The target is the signal transduction histidine kinase internal region domain-containing protein from *Cesiribacter andamanensis*, and the binder is a 92-residue minibinder. All structures and binding outcomes described here are computed predictions; none has been measured in a laboratory.

Target sequence: MYRYLLQSNDKVLIPLWRELEFIEAYMFLLKTRFEGGLFLETAIDQGLQEHVLPPLTLQLLVENAVKHNMISESMPLTIRIYTSSQDQLVVSNNLQKRKNTVPSSKMGLVNIAAKYQLLQQADIQISESSTHFQVHVPLIPHKQHERIDR

Starting binder, the first baseline: MSEKEEFVRLLRELFSPDSDVFELFRKFYEAVEKLRERGGSDYEDASKIIKLLLEGFKKVQKQSKAKGRPLTKEELRKIARAVLEKVDELNQ

This is the structural model for those sequences.
């Protein structure tokens, strides 16, 4: 997936609005698979929608939340996607950990972290409280990273 | 096979209760981006498919708000079937 985008079109980064477009479609499809227990809330600062990040970052973070947590009407999972005052994208979900997390589902976070290390920018930050799991992803100003896919 | 036929096939698989929605969505994402890169009518077709999915999502939100509750699985499936029919019409 990440390899595909880098190899096929030489793009490293895309604007946040493009990822948001796909995440709404993705949530629609995911909701058809769950019994009314999956929710998405977004709160995106309009001034950050042209900032860039690696492609498929939101999709991988949402996938991670869904794969690692129980989802049902009695145990709802809410995924919140919002921007912070520090120009970061935050993807947060309530914790309802599954007993049988497959090791391959952790590769999404590892892949995102590796992309940010290769960009030589601020790292992603992963945090977990007793009730929530959060990933903070830097949003890169387009002019600061004018080398999108050269 | 036309690129629209491939999209309809992938989309039907995405709405089925098959196990690997994440891999199927990645294939769908890749197909959409390939069409967008080609431009012209292919870009327009990709945009139409995405718009139909977004309209489906917005319909879910509107109906849930009107009912004062989340939609049931069957209510979601009805909306999904309507979206699939509209996407299928793009092949005609």
């Amino acid at each position: 997936m990440y390899r595909y985008l880098l190899q096929s079109n030489d793009k490293v980064l895309i604007p946040l609005w493009r990822e948001l477009e796909f995440i709404e479609a993705y949530m629609f499809l995911l909701k058809t698979r769950f019994e009314g227990g999956l929710f998405l809330e977004t709160a995106i600062d309009q001034g950050l929608q042209e900032h860039v990040l690696p492609p498929l970052t939101l999709q991988l973070l949402v996938e991670n939340a869904v794969k690692h947590n129980m989802i049902s009407e009695s145990m709802p999972l809410t995924i919140r996607i919002y921007t912070s005052s520090q120009d970061q994208l935050v993807v947060s979900n309530n914790l309802q950990k599954r007993k049988n997390t497959v090791p391959s589902s952790k590769m999404g976070l590892v892949n995102i972290a590796a992309k940010y290390q290769l960009l030589q920018q601020a790292d992603i930050q992963i945090s977990e409280s007793s009730t929530h799991f959060q990933v903070h992803v830097p949003l890169i100003p387009h002019k600061q990273h004018e080398r999108i896919d050269r | 096979m036309s690129e629209k036929e491939e999209f309809v096939r992938l989309l039907r698989e995405l709405f089925s209760p098959d196990s690997d929605v994440f891999e199927l969505f990645r294939k769908f994402y890749e197909a959409v981006e390939k069409l967008r890169e080609r431009g012209g009518s292919d870009y327009e077709d990709a945009s139409k498919i995405i718009k139909l999915l977004l309209e489906g999502f917005k319909k879910v939100q509107k109906q849930s708000k009107a009912k004062g509750r989340p939609l049931t699985k069957e209510e979601l499936r009805k909306i999904a079937r309507a979206v699939l029919e509209k996407v299928d019409e793009l092949n005609q």

### Arginine in place of Lys34

What happens when arginine takes the place of Lys34, on the binder's second helix?

Computed binding stays level with the baseline, which is kept. Neither the lysine nor the arginine holds a steady contact with the target. Both side chains are long and positively charged, so the substitution probably changes little that the target can sense. A few contacts fade elsewhere: binder Phe15 leaves target Thr32, binder Ile50 leaves target Glu21, and the salt bridge between binder Arg36 and target Glu21 is lost. The prediction shows no net cost from these.

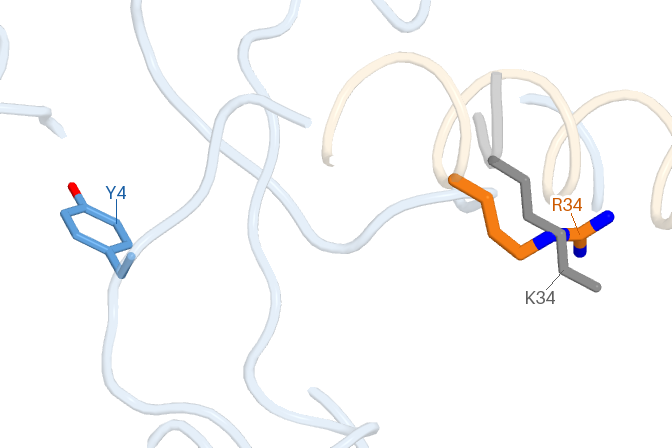
Arginine in place of Lys34, with the old side chain gray, the new one orange and target residue Tyr4 blue. Only one of the repeated predictions is pictured each time, with dashes for its possible hydrogen bonds; the text follows the consensus of the predictions, so the two can differ.

### Glutamine in place of Lys73

Lys73 sits on the binder's fourth helix. How does the mutant with glutamine here compare with the baseline?

The two come out even in the prediction, and the baseline stays as it is. Lys73 lies against target Glu35, and glutamine rests against the same residue. The positive charge is gone, but a neutral polar side chain seems able to sit beside the glutamate without penalty. Away from the substitution, the side chain of binder Tyr29 gains a hydrogen bond to the backbone of target Leu56, with no visible benefit to the result.

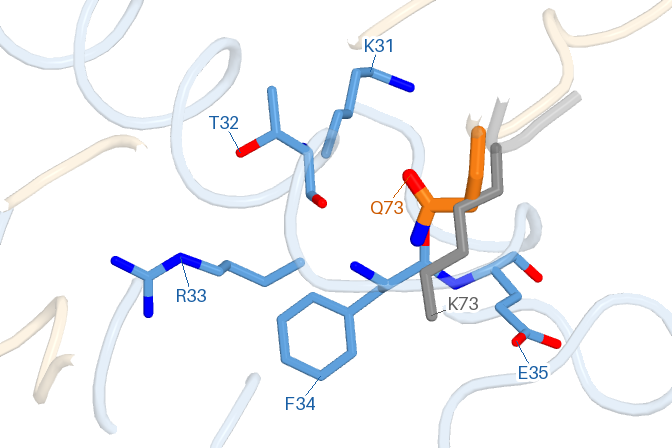
Glutamine in place of Lys73, shown with target residues Lys31, Thr32, Arg33, Phe34 and Glu35.

### Tyrosine in place of Phe57

What does tyrosine do in place of Phe57, on the binder's third helix?

The modelled interaction gets much stronger, and this mutant becomes the new baseline. Phenylalanine touches target Glu24, Met27, Phe28 and Lys31, and tyrosine touches the same four. The aromatic ring is retained, and the added hydroxyl may suit a patch that includes two charged residues, although no new hydrogen bond appears there. Binder Tyr29 gains a hydrogen bond to the backbone of target Leu56, while binder Leu53 loses target Phe28. These contacts don't fully explain so large a gain.

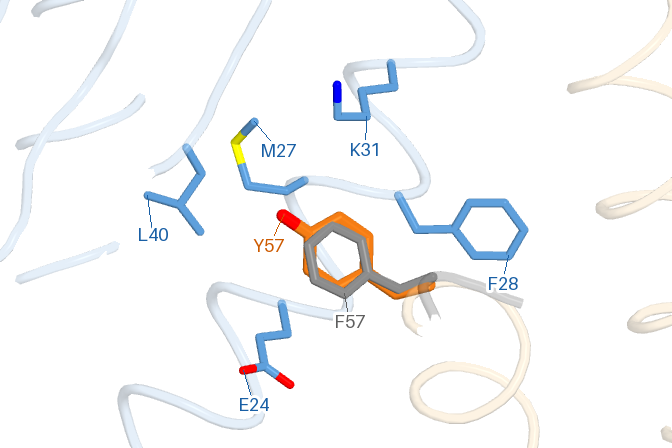
Tyrosine in place of Phe57, shown with target residues Glu24, Met27, Phe28, Lys31 and Leu40.

### Isoleucine in place of Arg36

Arg36 is on the binder's second helix. Does the calculation favor isoleucine there?

It strongly disfavors it: the mutant falls far below the baseline, which is retained. Arg36 forms a salt bridge with target Glu21 and also lies against target Arg18, a residue of like charge. Isoleucine turns to target Phe22, Pro55 and Leu56 instead. The likeliest cost is the lost charge pairing, which greasy contacts don't appear to repay. Two more salt bridges vanish as well, binder Arg26 with target Glu63 and binder Glu33 with target Arg18, so the damage isn't confined to one position.

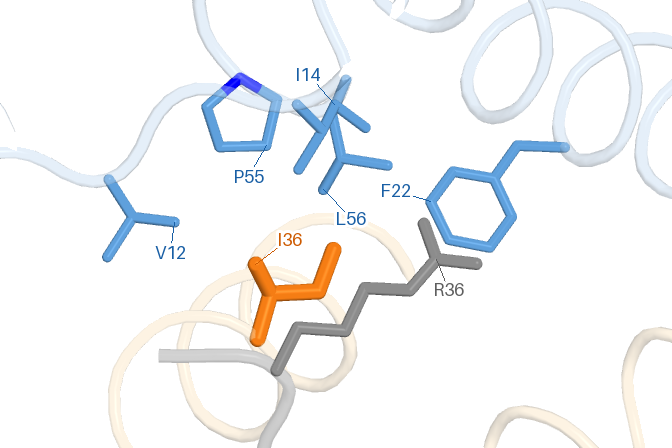
Isoleucine in place of Arg36, with the old binder laid onto the new pose and target residues Val12, Ile14, Phe22, Pro55 and Leu56 drawn.

### Histidine in place of Phe25

How does the binder fare with histidine in place of Phe25, another residue of the second helix?

Computed binding goes down, and the substitution is dropped. Phe25 nestles among target Phe22, Ala25, Tyr26, Leu29 and Gln59. Histidine keeps only Tyr26 and Gln59, though it adds a hydrogen bond to Gln59. Its smaller, more polar ring is probably a poorer match for the mostly nonpolar surroundings, and the one hydrogen bond doesn't seem to compensate.

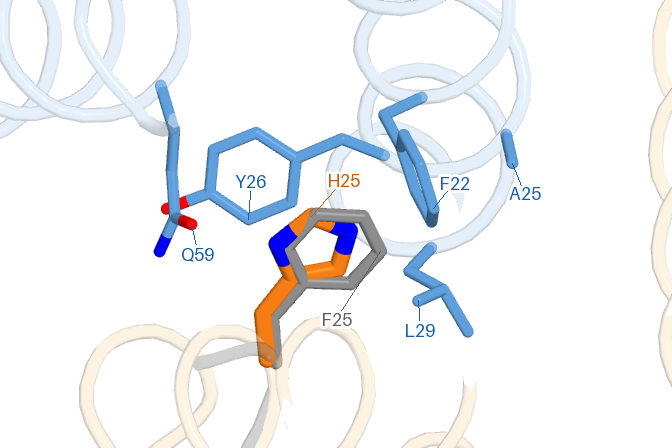
Histidine in place of Phe25, shown with target residues Phe22, Ala25, Tyr26, Leu29 and Gln59.

### Leucine in place of Phe22

Can leucine stand in for Phe22, on the same helix?

Not according to the prediction, where this mutant comes out behind the baseline and isn't carried forward. The local contacts look healthy: leucine keeps target Glu63, Val66 and Lys67 and adds Tyr26. What it lacks is the broad aromatic face of phenylalanine, which may matter here. There are losses farther off too. Binder Glu33 gives up its salt bridge with target Arg18 and its contact with target Phe22, and binder Arg36 gives up its salt bridge with target Glu21.

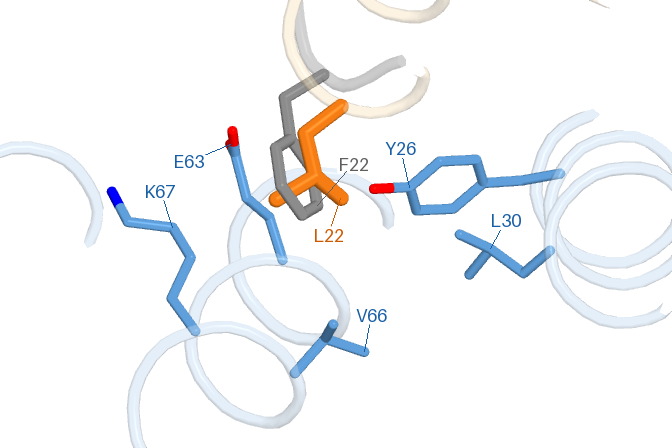
Leucine in place of Phe22, shown with target residues Tyr26, Leu30, Glu63, Val66 and Lys67.

### Glutamate in place of Lys73

Position 73 takes a different substitution here, glutamate. What does reversing the charge do?

The modelled interaction gets weaker, so Lys73 remains in the baseline. Lysine rests against target Glu35, whereas glutamate makes no steady contact with the target. Two negative charges repel, which offers a plain explanation. It also agrees with the glutamine mutant, which is neutral, keeps the contact and holds level.

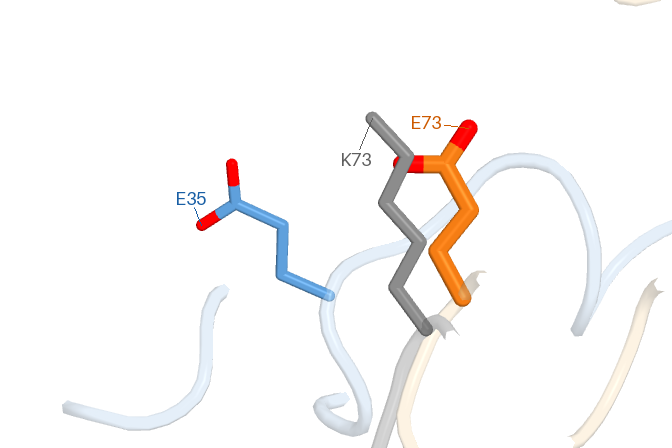
Glutamate in place of Lys73, shown with target residue Glu35.

### Leucine in place of Phe15

What follows from putting leucine in place of Phe15, on the binder's first helix?

This mutant scores below the baseline and is set aside. Phe15 covers target Phe28 and Leu29; leucine reaches only Leu29. The smaller side chain, with no aromatic ring, probably leaves Phe28 less well covered from this position. Binder Leu53 picks up a contact with Phe28, but that doesn't rescue the prediction. Binder Pro70 also loses its contact with target Phe39.

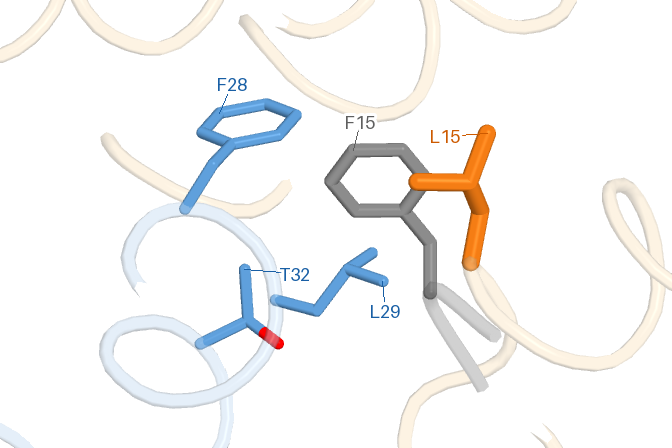
Leucine in place of Phe15, shown with target residues Phe28, Leu29 and Thr32.

### Methionine in place of Leu14

Next door, methionine takes the place of Leu14. Does one nonpolar side chain serve as well as another?

Here the newcomer is favored by the calculation, and methionine joins the baseline. Both residues pack against target Leu29, and both make a backbone hydrogen bond to target Arg33. Methionine's longer, more flexible side chain may fit a little better, but the local contacts don't show how. Elsewhere, the backbone of binder Pro17 gains a hydrogen bond to Arg33, binder Tyr43 gains one to target Arg18, and binder Leu53 meets target Phe28. Against that, binder Arg36 loses its salt bridge with target Glu21, and binder Leu76 loses target Lys31.

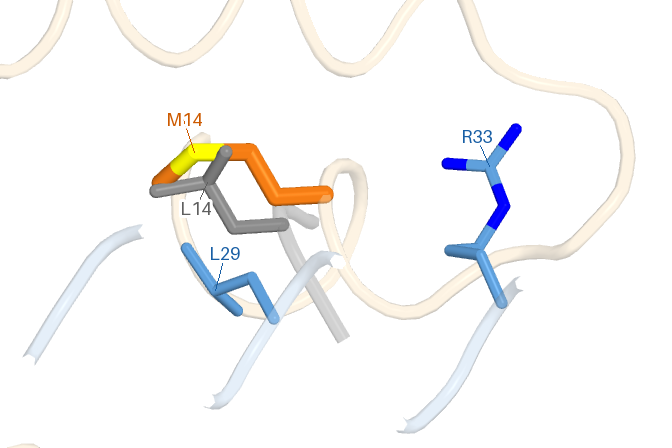
Methionine in place of Leu14, shown with target residues Leu29 and Arg33.

### Tryptophan in place of Val60

Would a much larger side chain, tryptophan, improve on Val60 of the third helix?

The prediction puts it behind the baseline, and valine stays. Val60 touches target Phe28 and Lys31, but tryptophan keeps only Lys31. The likely trouble is size: the bulky ring system gains no new target contact and gives up the one with Phe28. The backbone hydrogen bond from binder Pro17 to target Arg33 disappears too.

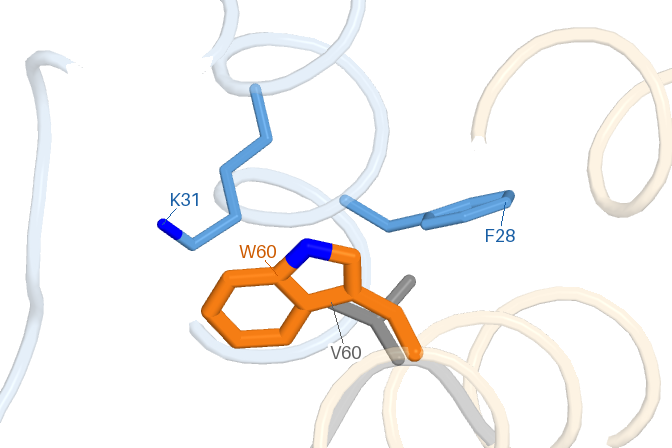
Tryptophan in place of Val60, shown with target residues Phe28 and Lys31.

### Aspartate in place of Ser19

Ser19 lies in a loop between the first two helices. What does aspartate do there?

Computed binding drops sharply, and the baseline is unchanged. Ser19 makes two kinds of hydrogen bond to target Arg33, one from its backbone and one from its side chain. Aspartate keeps only the backbone one. A negative charge near an arginine might be expected to help, yet no salt bridge forms, and the lost side-chain bond probably contributes to the fall. Hydrogen bonds from binder Pro17 to Arg33 and from binder Tyr43 to target Arg18 are also lost.

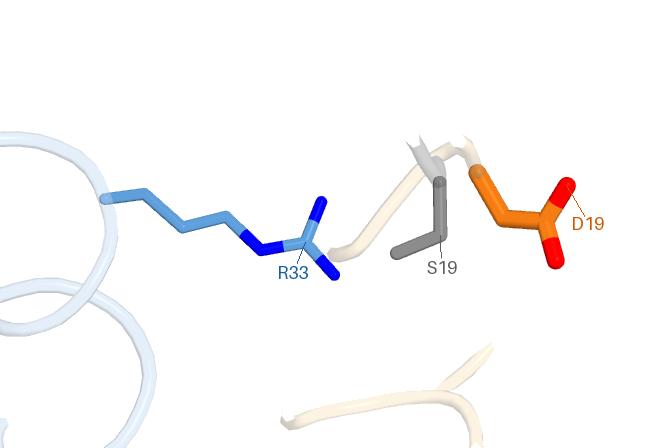
Aspartate in place of Ser19, shown with target residue Arg33.

### Arginine in place of Tyr29

What becomes of the second helix when arginine takes the place of Tyr29?

This mutant comes out ahead in the prediction and becomes the baseline. Tyr29 hydrogen-bonds to target Glu19 and packs against target Phe22, Pro55 and Leu56. Arginine keeps Leu56, adds Gln59 and Leu60, and forms a salt bridge with target Glu63, whose opposite charge plausibly accounts for part of the gain. The whole pose also shifts. Binder Leu11 now meets target Leu29, Met14 meets Tyr26, and Val21 meets Phe34, so the improvement can't be assigned to the salt bridge alone.

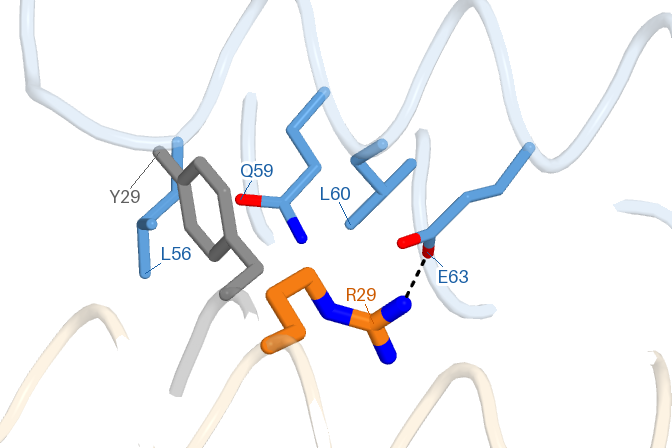
Arginine in place of Tyr29, with the old binder laid onto the new pose and target residues Leu56, Gln59, Leu60 and Glu63 drawn.

### Glycine in place of Ser19

Position 19 now receives glycine, which has no side chain beyond a hydrogen. Is the backbone enough?

Apparently not: the modelled interaction weakens, and serine is retained. Glycine preserves the backbone hydrogen bond to target Arg33 but can't supply the side-chain one. That loss is shared with the aspartate mutant and fits both results. The pose shifts here as well, undoing the contacts of binder Leu11 with target Leu29, Met14 with Tyr26, and Val21 with Phe34.

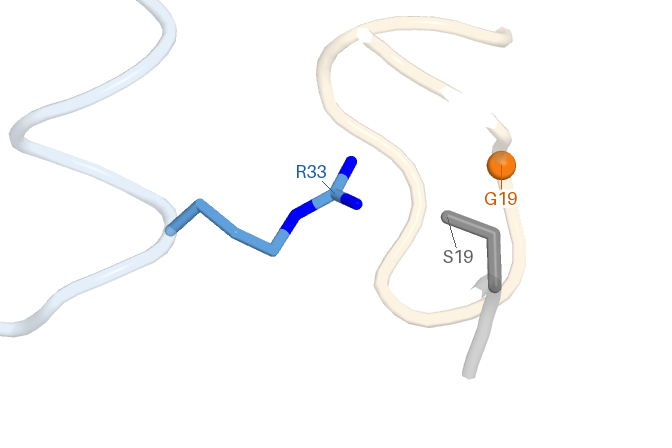
Glycine in place of Ser19, shown with target residue Arg33.

### Isoleucine in place of Val21

Does one extra carbon matter when isoleucine takes the place of Val21, at the start of the second helix?

The calculation sees no real difference, and the baseline keeps valine. Val21 packs against target Phe34, while isoleucine moves to neighboring Arg33. The two side chains are similar in size and equally nonpolar, which may be why the exchange is neutral. Binder Leu54 loses its contact with target Glu21, without apparent effect.

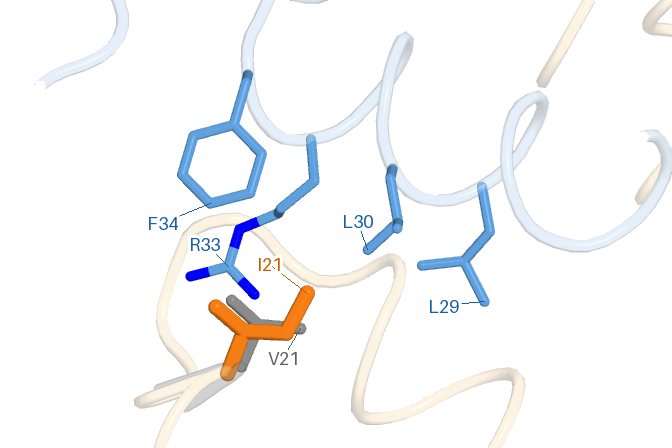
Isoleucine in place of Val21, shown with target residues Leu29, Leu30, Arg33 and Phe34.

### Threonine in place of Ala80

On the fourth helix, how does threonine compare with Ala80?

It scores below the baseline, so alanine stays. The small alanine sits snugly against target Thr32, whereas threonine makes only faint contact with Thr32 and Phe28. Its extra bulk may be hard to accommodate. The pose shifts, and binder Leu11, Met14 and Val21 lose their contacts with target Leu29, Tyr26 and Phe34 respectively.

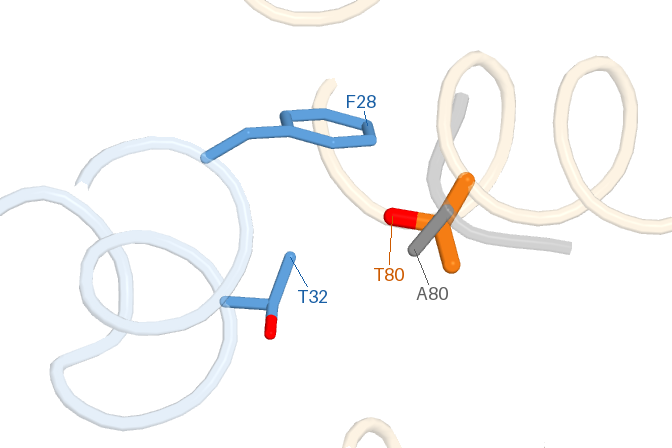
Threonine in place of Ala80, shown with target residues Phe28 and Thr32.

### Leucine in place of Arg36

Position 36 is tried with leucine, against a baseline whose pose has since moved. What is the result?

Predicted binding is far weaker, and Arg36 is kept. In this pose the arginine forms a salt bridge with target Glu19; leucine merely touches target Pro55. As with isoleucine, the probable cost is a lost charge pairing. Binder Phe22 also parts from target Phe34 and Arg98, and binder Val21 parts from Phe34.

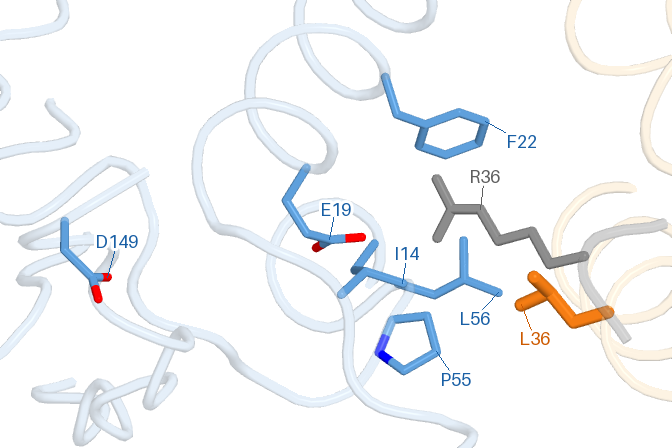
Leucine in place of Arg36, shown with target residues Ile14, Glu19, Phe22, Pro55, Leu56 and Asp149.

### Isoleucine in place of Val32

What does isoleucine do in place of Val32, midway along the second helix?

It is disfavored by the calculation, and valine remains. Val32 touches both target Phe22 and Leu56, but isoleucine keeps only Phe22. The slightly larger side chain seems to fit this spot less well. A new contact between binder Phe28 and target Leu29 doesn't make up the difference.

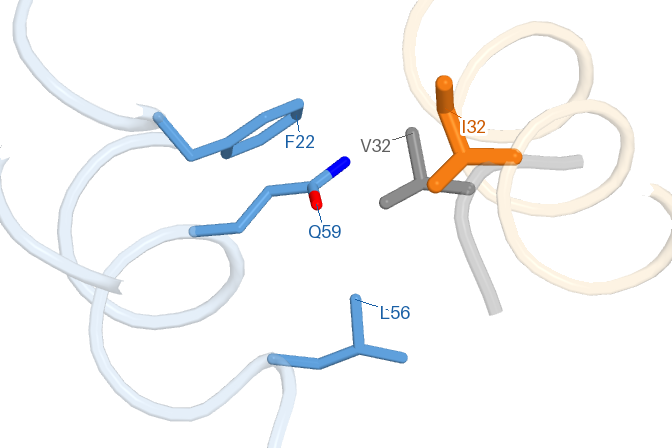
Isoleucine in place of Val32, shown with target residues Phe22, Leu56 and Gln59.

### What this target wants from a binder

The best design carries three substitutions, tyrosine at 57, methionine at 14 and arginine at 29, and its predicted binding is far stronger than the starting design's.

Final binder: MSEKEEFVRLLREMFSPDSDVFELFRKFREAVEKLRERGGSDYEDASKIIKLLLEGYKKVQKQSKAKGRPLTKEELRKIARAVLEKVDELNQ

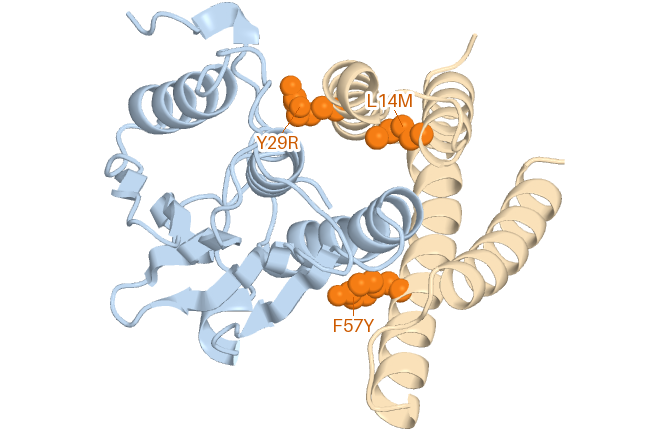
The whole final complex, target pale blue and binder pale orange, with the side chains that differ from the start as orange spheres.

The predictions favor a binder that covers the target's greasy helical surface, around Phe22, Tyr26, Phe28 and Leu29, and pairs charges at its edges. Phenylalanine is preferred at 15, 22 and 25 over the smaller or more polar side chains tried, though those comparisons predate the shift in pose. Tyrosine is clearly preferred at 57, and methionine modestly at 14, for reasons the contacts leave partly open.

Arginine at 36 looks important for pairing with target Glu19 or Glu21, since both nonpolar replacements fare far worse. Arginine at 29 suits target Glu63, although the accompanying shift may share the credit. Serine at 19 is worth keeping for its side-chain hydrogen bond to target Arg33. Near target Glu35, position 73 accepts lysine or glutamine, but a negative charge is best avoided.

Compact residues are favored where space seems limited: valine at 32 and 60, alanine at 80. Positions 21 and 34 tolerate the similar side chains tried, so they offer freedom but little predicted gain.